The starting design is an antibody Fv modelled against a CsbD family protein from Nitrospirota, with both its heavy and light chains resting on the target.

Target sequence: MNKEQFKGNWNQFKGEVKKKWGKFTDDELTQIEGDYDKFKGRAQELYGDQKEEVNKWTEDWQAKNQPVR

Starting design: VH: QVQLVQSGAEVKKPGASVKVSCKASGYTFTSRAIHWVRQAPGQRLEWMGDISPKYGLTGYNQKFKGRVTITRDTSASTAYMELSSLRSEDTAVYYCARLRTDKFDSWGQGTLVTVSS VL: DIVMTQSPLSLPVTPGEPASISCRSRQSLLDILGYNGLAWYLQKPGQSPQLLIYKASNRASGVPDRFSGSGSGTDFTLKISRVEAEDVGVYYCFQLFQTPFTFGGGTKLEIK

The predicted pose of the binder on its target:
Amino acid sequence: MNKEQFKGNWNQFKGEVKKKWGKFTDDELTQIEGDYDKFKGRAQELYGDQKEEVNKWTEDWQAKNQPVR
Amino acid sequence: QVQLVQSGAEVKKPGASVKVSCKASGYTFTSRAIHWVRQAPGQRLEWMGDISPKYGLTGYNQKFKGRVTITRDTSASTAYMELSSLRSEDTAVYYCARLRTDKFDSWGQGTLVTVSS
Amino acid sequence: DIVMTQSPLSLPVTPGEPASISCRSRQSLLDILGYNGLAWYLQKPGQSPQLLIYKASNRASGVPDRFSGSGSGTDFTLKISRVEAEDVGVYYCFQLFQTPFTFGGGTKLEIK
């Protein structure tokens, strides 16, 4: 997944993050602003050993919400 | 041998600000979030907010919105919590704690902040 | 905010007898990974909180096996099979399922 695609979907995606991953605050989701490295790093800080589940969920969501022609 | 060492007790007047420090050692400071929790005398613990030390990302409990600022200095392995516009009900012991997965596994010793006229 | 309610507020116990502390949340603490974001802490007089149980039922390192946690969703229980004098203090449940993270009101365990 590339950083431009992640950033382009961020507003839709951050709404889903808060629903599924309640340890994220609205404050920090706003501060992340679609920066994939910050999102992954924060996921690691909040979820630790389970960050791979956050990453898998993220990639699945992004794949489903990619533009299709 | 993870340690979180906080700054000493403070006495403040209403309307002032306080800044409490939390120096971390025994682990890579940027690998885990630092959280702030307080406890007023005879009351339950209250979560105030946290910081991502690597990225400076912060989250706050809305109860303290506008009065709390959490910062860090990565070169000093230190987090800070500043609470402004102090009131007598802000008298409490303030703790920093490290979040690891689903637990706060390390706590600072606590910093008593007393707000009195 | 997820309200956490503990009972009883005060728990006098004869040494060697069991103790049981209830914690209820107004919302399920079961996350999408199947874990309950619930911990139990003991705060002894004049000390920082000490972790006893995380993920509802996992004992933290160094915690005696007379402490056990159970429950899921909204109802959780901390049990002490045989209370010892060193167990005196205030017990808190704590949800770290959803921010703001919140504590229960505490249960003061006393020797009678």

Heavy-chain CDR-H2 lies against the target's helices at Gln31, Arg42 and Glu45. Light-chain CDR-L3 follows the target loop from Gly22 to Thr25, where CDR-H3 also meets Lys23, while CDR-L1 covers target Trp21 and Gln50. Residues are numbered sequentially along each chain, not by an antibody convention. All structures and binding effects here are computed, and none has been measured.

## Heavy-chain S31T

Heavy-chain Ser31, in CDR-H1, only grazes target Glu45. Is the S31T variant predicted to be the better binder? No, it comes out comparable, and the starting design stays. Thr31 makes no steady target contact, so its extra methyl group probably has nothing to rest against.

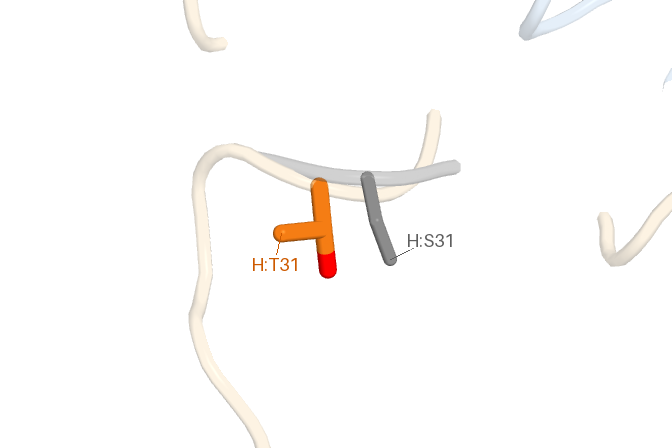
Heavy-chain S31T, with the old side chain gray and the new one orange; target residues, blue in these close-ups, are too distant to appear here. These views use one predicted model apiece and draw its polar contacts as dashes; the description keeps to bonds found in a majority of the models.

## Heavy-chain T58E

Heavy-chain Thr58, in CDR-H2, hydrogen-bonds to target Gln31 through both backbone and side chain. If only improvements are worth keeping, does T58E qualify? It doesn't; predicted binding is flat. Glu58 retains just the backbone bond, which suggests that the threonine hydroxyl adds little.

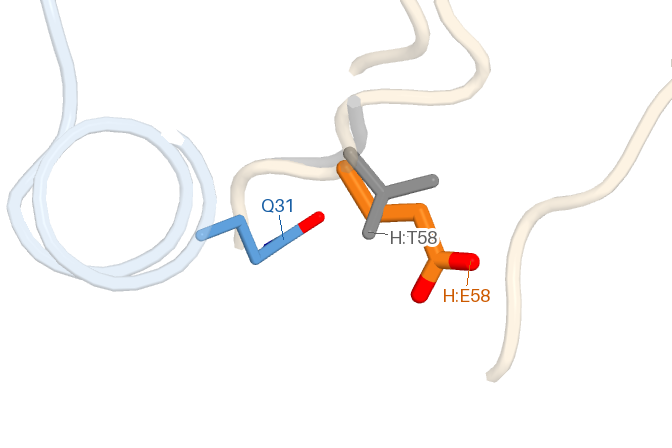
Heavy-chain T58E beside target Gln31.

## Light-chain F101D

Light-chain Phe101, in CDR-L3, rests against target Lys23. How would you describe the impact of F101D on binding? Negative, by prediction, and the variant cannot be placed reliably on the target. Aspartate might seem a natural partner for lysine, but lysine also has a long hydrocarbon stem, which an aromatic ring probably covers better.

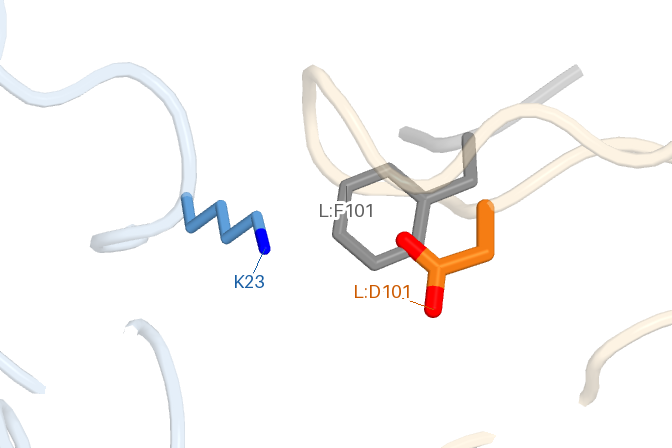
Light-chain F101D beside target Lys23.

## Heavy-chain A33D

Heavy-chain Ala33, in CDR-H1, lightly brushes target Arg42 and Glu45. Is A33D expected to make a better binder? No, a far worse one. No dependable pose emerges, so the reason is an inference: a carboxylate may crowd this spot or repel Glu45, despite the nearby arginine.

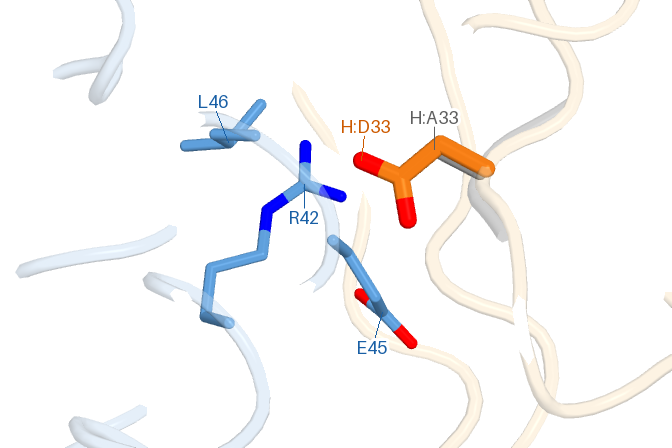
Heavy-chain A33D laid onto the earlier design's pose, with target Arg42, Glu45 and Leu46.

## Heavy-chain S52N and G59S, light-chain I32T

Heavy-chain Ser52 lies against target Arg42 and hydrogen-bonds to Glu45, while heavy-chain Gly59 skims target Thr25 and Asp27. Light-chain Ile32 leans on target Lys20 and Trp21. Do S52N, G59S and I32T together earn a place? They don't; predicted binding goes down, and the new contacts are uncertain. Threonine may cover the tryptophan less well, but any of the mutations could be responsible.

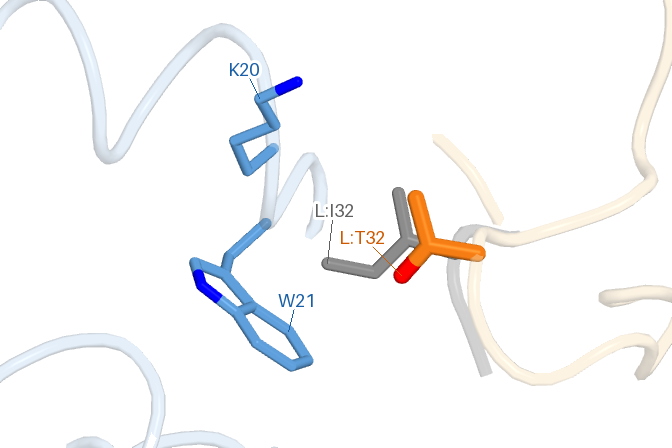
Light-chain I32T laid onto the earlier design's pose, with target Lys20 and Trp21.

## Heavy-chain T58Y, G59Y and D102G

In the heavy chain, Thr58 bonds to target Gln31, Gly59 sits near target Thr25 and Asp27, and Asp102 of CDR-H3 forms a salt bridge with target Lys23. What impact would you expect from T58Y, G59Y and D102G? The prediction is strongly negative, with no trustworthy pose. Adding neighbouring bulky rings and removing a salt bridge are both plausible costs, which this variant cannot separate.

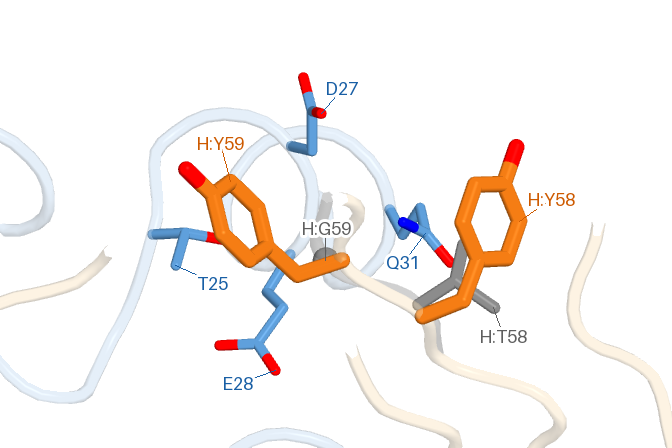
Heavy-chain T58Y and G59Y with target Thr25, Asp27, Glu28 and Gln31.

## Heavy-chain T58A

T58A removes the hydroxyl that heavy-chain Thr58 offers to target Gln31. Is this variant predicted to bind better? No, about the same, so threonine stays. Ala58 still reaches Gln31 through its backbone, as glutamate does, suggesting that the main chain matters more here than the side chain.

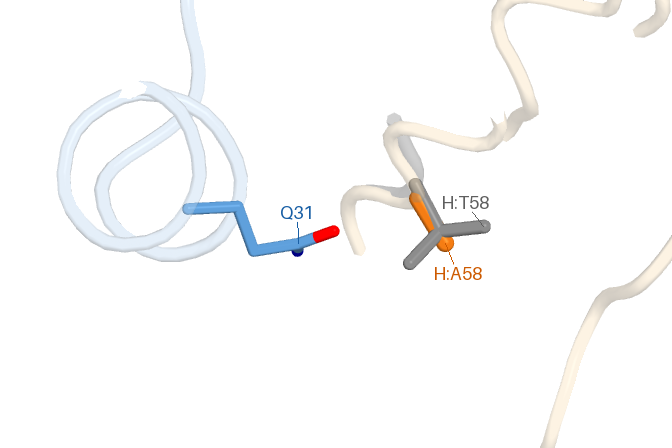
Heavy-chain T58A beside target Gln31.

## Heavy-chain L57R

Heavy-chain Leu57, in CDR-H2, nestles among target Gln31, Ile32 and Arg42. Does L57R qualify as an improvement? It doesn't; computed binding falls, and the model settles on no clear arrangement. Arginine probably disturbs the nonpolar packing while bringing a positive charge close to Arg42.

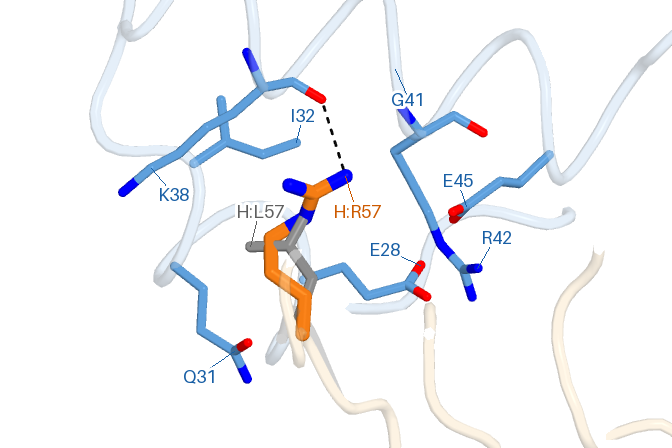
Heavy-chain L57R with surrounding target residues, including Gln31, Ile32, Lys38 and Arg42.

## Heavy-chain G59E

Heavy-chain Gly59 makes only glancing contact with target Thr25 and Asp27. How would you expect G59E to affect binding? Negatively, according to the prediction. The variant's pose is uncertain, but glutamate may be both too large and unsuitably charged for a position near target Asp27 and Glu28.

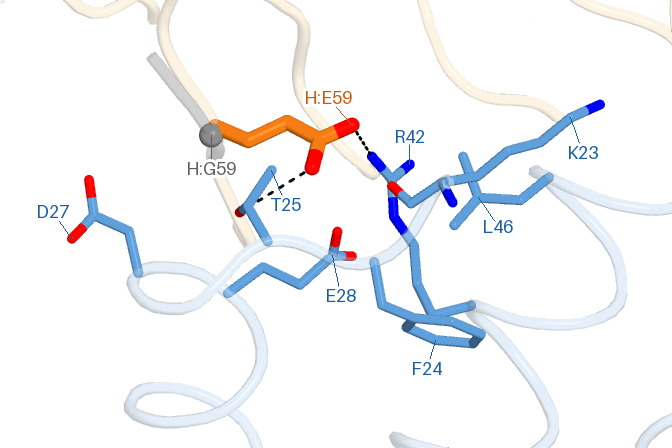
Heavy-chain G59E with nearby target residues, including Thr25, Asp27, Glu28 and Arg42.

## Heavy-chain A33S

A33S adds a hydroxyl to heavy-chain Ala33, at the fringe of target Arg42 and Glu45. Is this variant predicted to be the better binder? Yes, and it becomes the best design so far.

Ser33 only brushes target Arg42, Glu45 and Leu46. Elsewhere, heavy-chain Thr101 gains packing against target Tyr47, and light-chain Thr99 gains a backbone hydrogen bond to target Lys18. A small, neutral, polar group may suit these charged surroundings and let the interface settle.

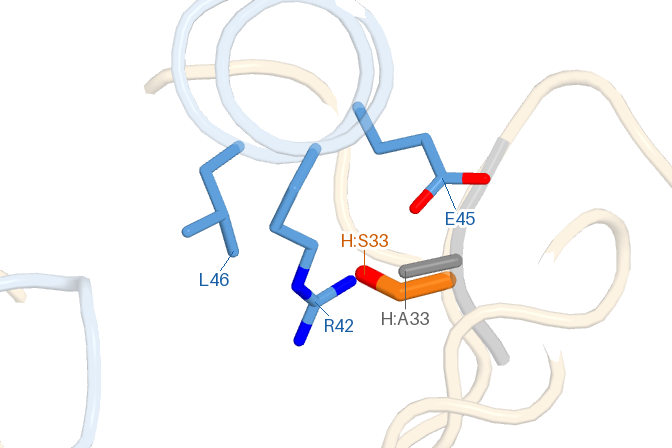
Heavy-chain A33S with target Arg42, Glu45 and Leu46.

## Light-chain T99E

Light-chain Thr99, in CDR-L3, hydrogen-bonds to target Lys18 and the backbone of Gly22 and Phe24, while touching Lys23 and Thr25. Does T99E make the cut? It doesn't; predicted binding drops sharply.

Glu99 keeps the backbone bond with Gly22 and the Thr25 contact, but loses its other hydrogen bonds and approaches negatively charged target Asp26. Threonine's short, hydroxyl-bearing side chain seems to fit this loop in a way that a long acid cannot.

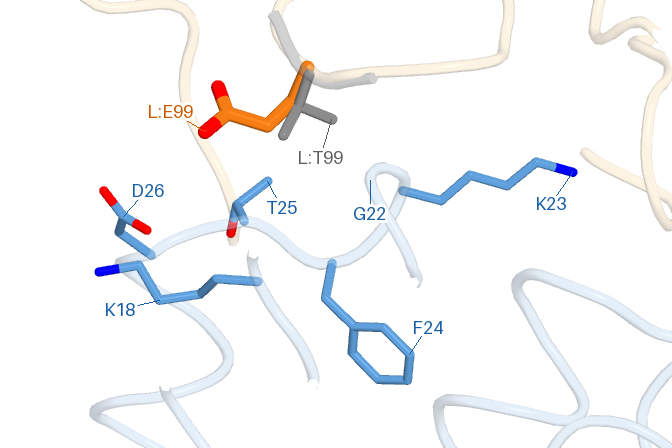
Light-chain T99E with target Lys18 and the stretch from Gly22 to Asp26.

## Heavy-chain S31Q and S33K, light-chain Y35S

Heavy-chain Ser31 grazes target Glu45, heavy-chain Ser33 borders target Arg42, Glu45 and Leu46, and light-chain Tyr35 rests on target Gln50. What is the likely impact of S31Q, S33K and Y35S? Predicted binding is far worse, with no reliable placement. Lysine may be too long and too positive beside Arg42, and losing the tyrosine ring may also hurt, though neither effect is isolated.

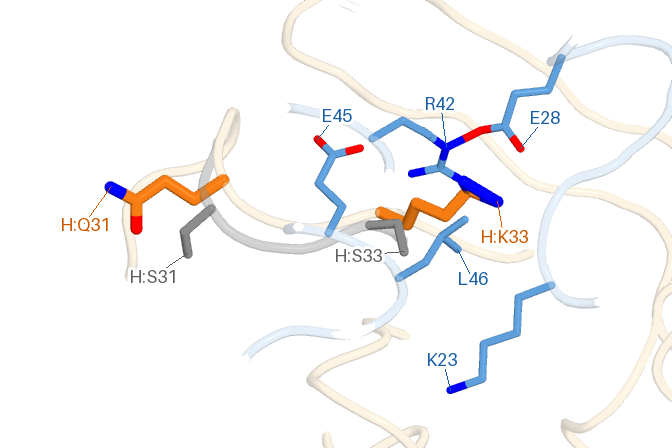
Heavy-chain S33K and S31Q with target Lys23, Glu28, Arg42, Glu45 and Leu46.

## Heavy-chain G56D

Heavy-chain Gly56, in CDR-H2, scarcely reaches target Gln31. Is G56D predicted to improve on the best design so far? Yes, and it is carried forward with A33S.

Asp56 hardly touches Gln31 either, so its own contacts do not explain the gain. Heavy-chain Thr58 adds a backbone-to-backbone hydrogen bond with target Glu28, and light-chain Asp31 bonds to target Gln50, while some packing against target Lys20, Trp21 and Leu46 is lost. Replacing a flexible glycine may shift how the binder sits.

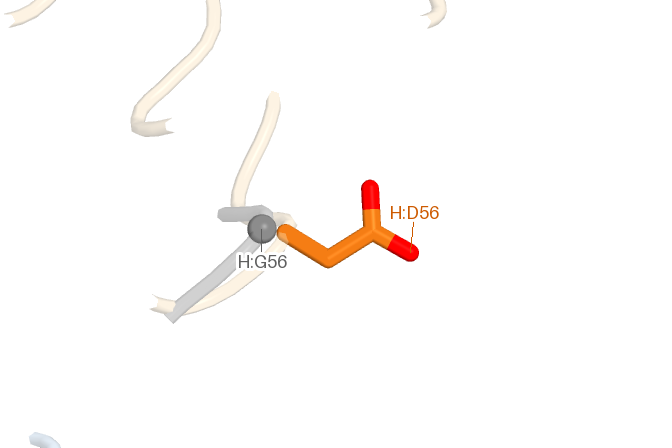
Heavy-chain G56D, with no target residue near enough to be drawn.

## Heavy-chain K54V and L57V, light-chain F97V

Heavy-chain Lys54 skims target Glu45, heavy-chain Leu57 contacts target Gln31, Ile32 and Arg42, and light-chain Phe97 brushes target Gly22 and Lys23. Are K54V, L57V and F97V worth keeping? They aren't; modelled binding goes down.

Val54 and Val97 remain peripheral. Val57 touches target Glu28, Gln31 and Arg42 but no longer Ile32. Among other shifts, heavy-chain Ser33 loses a hydrogen bond to Arg42 that it makes in the best design so far. Valine's shorter reach at position 57 may contribute, but it is not tested alone.

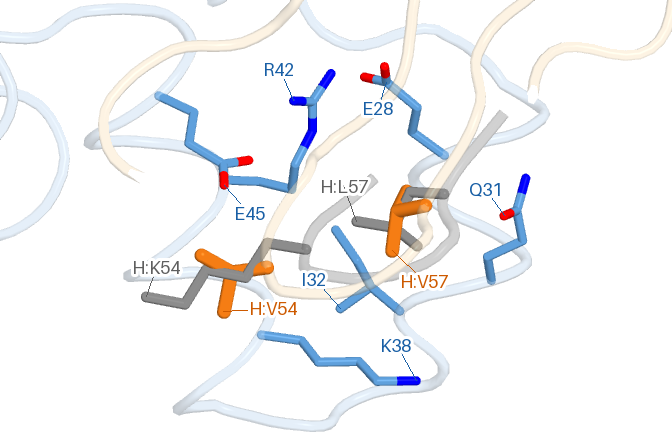
Heavy-chain L57V and K54V with target Glu28, Gln31, Ile32, Lys38, Arg42 and Glu45.

## Light-chain I32P, L33V and F97T

In the light chain, Ile32 now rests on target Trp21, Leu33 meets target Gln50 and Glu53, and Phe97 grazes target Gly22 and Lys23. How would you describe the impact of I32P, L33V and F97T? Positive, by prediction, and all three join the best design so far.

Pro32 covers target Lys20 as well as Trp21, Val33 keeps leucine's partners, and Thr97 stays marginal. Light-chain Tyr35 also regains its contact with target Gln50. Proline may hold CDR-L1 in a useful shape, although the credit belongs to the set.

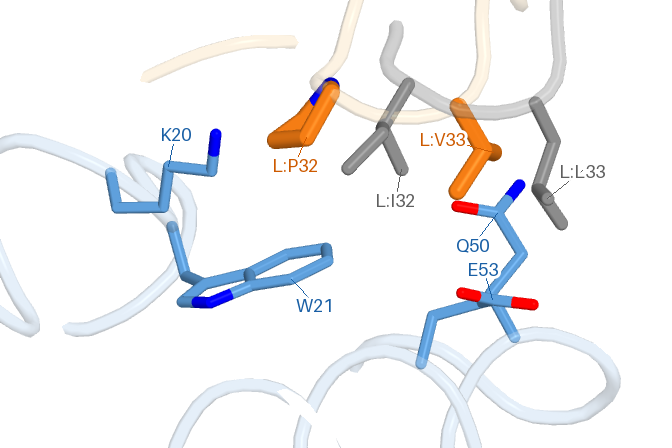
Light-chain L33V and I32P with target Lys20, Trp21, Gln50 and Glu53.

## Heavy-chain T58P and D102K, light-chain L96M

Heavy-chain Thr58 hydrogen-bonds to target Glu28 and Gln31. Heavy-chain Asp102 pairs with target Lys23, which light-chain Leu96 only brushes. Do T58P, D102K and L96M give a better predicted binder? No, a worse one, and they are set aside.

Pro58, which lacks a backbone NH, makes none of threonine's hydrogen bonds. Lys102 bonds to target Gln50 but puts a like charge beside Lys23, and heavy-chain Thr101 loses its backbone bond to that target lysine. Met96 remains peripheral. Either heavy-chain mutation could plausibly account for the decline.

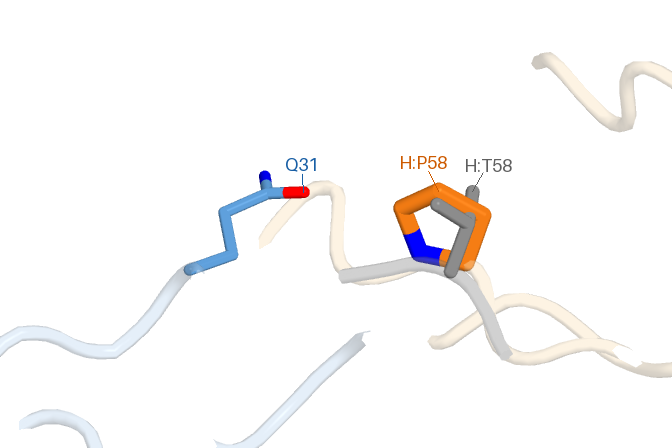
Heavy-chain T58P beside target Gln31.

## Heavy-chain S52Y, light-chain P32I and T97D

Heavy-chain Ser52 touches target Arg42 and bonds to Glu45. Light-chain Pro32 covers target Lys20 and Trp21, and light-chain Thr97 skims target Gly22 and Lys23. Do S52Y, P32I and T97D qualify as an improvement? They don't; predicted binding is flat, so none is kept.

Tyr52 lies against Arg42 and Glu45, light-chain Ile32 keeps only Trp21, and Asp97 stays marginal. Heavy-chain Ser33 switches its hydrogen bonding from Arg42 to Glu45. Gains and losses may simply cancel.

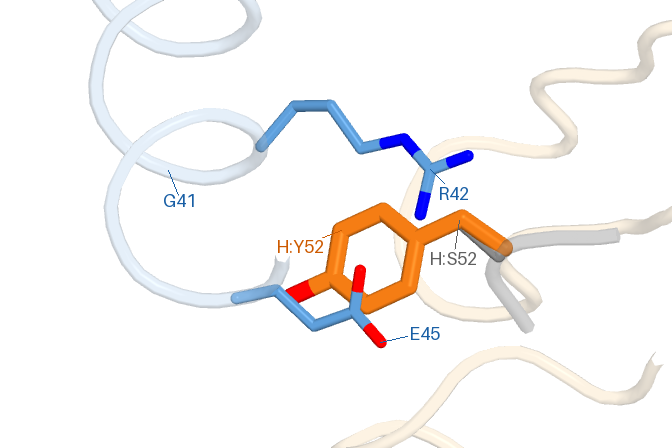
Heavy-chain S52Y with target Gly41, Arg42 and Glu45.

## The resulting design and what the target favors

The best design overall carries heavy-chain A33S and G56D with light-chain I32P, L33V and F97T. It is predicted to bind far better than the starting design, and its interface is modelled with confidence.

Final design: VH: QVQLVQSGAEVKKPGASVKVSCKASGYTFTSRSIHWVRQAPGQRLEWMGDISPKYDLTGYNQKFKGRVTITRDTSASTAYMELSSLRSEDTAVYYCARLRTDKFDSWGQGTLVTVSS VL: DIVMTQSPLSLPVTPGEPASISCRSRQSLLDPVGYNGLAWYLQKPGQSPQLLIYKASNRASGVPDRFSGSGSGTDFTLKISRVEAEDVGVYYCFQLTQTPFTFGGGTKLEIK

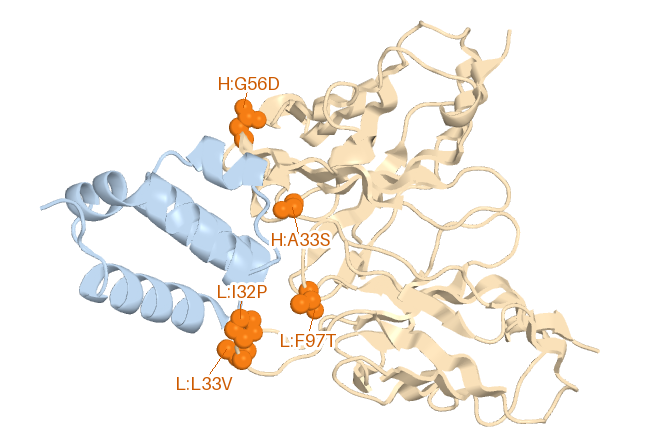
The whole final complex, with the target pale blue, the binder pale orange and the side chains that differ from the start as orange spheres.

Along the target loop around Lys23, the predictions favor a short hydrogen-bonding side chain at light-chain Thr99 and an aromatic ring at light-chain Phe101. An acid in place of either weakens predicted binding. The charge partner for target Lys23 is instead heavy-chain Asp102, whose replacement fares poorly, though only tested alongside other mutations.

Around target Arg42, they favor small, neutral serine at heavy-chain position 33 and nonpolar leucine at 57, with heavy-chain Asp50 supplying a salt bridge and Tyr55 packing nearby. Heavy-chain position 58 appears to work through its backbone and tolerates alanine or glutamate, while aspartate at 56 seems to help indirectly. Over target Lys20, Trp21, Gln50 and Glu53, the favored combination has compact, nonpolar light-chain Pro32 and Val33 and retains light-chain Tyr35.

The predictions argue against the charged replacements tried at heavy-chain positions 33, 57 and 59, and probably against proline at 58. Acids and bases lie close together on this target, so an opposite charge nearby is not reason enough to add one: the new side chain also has to fit the space, suit its other neighbours and preserve the backbone hydrogen bonds.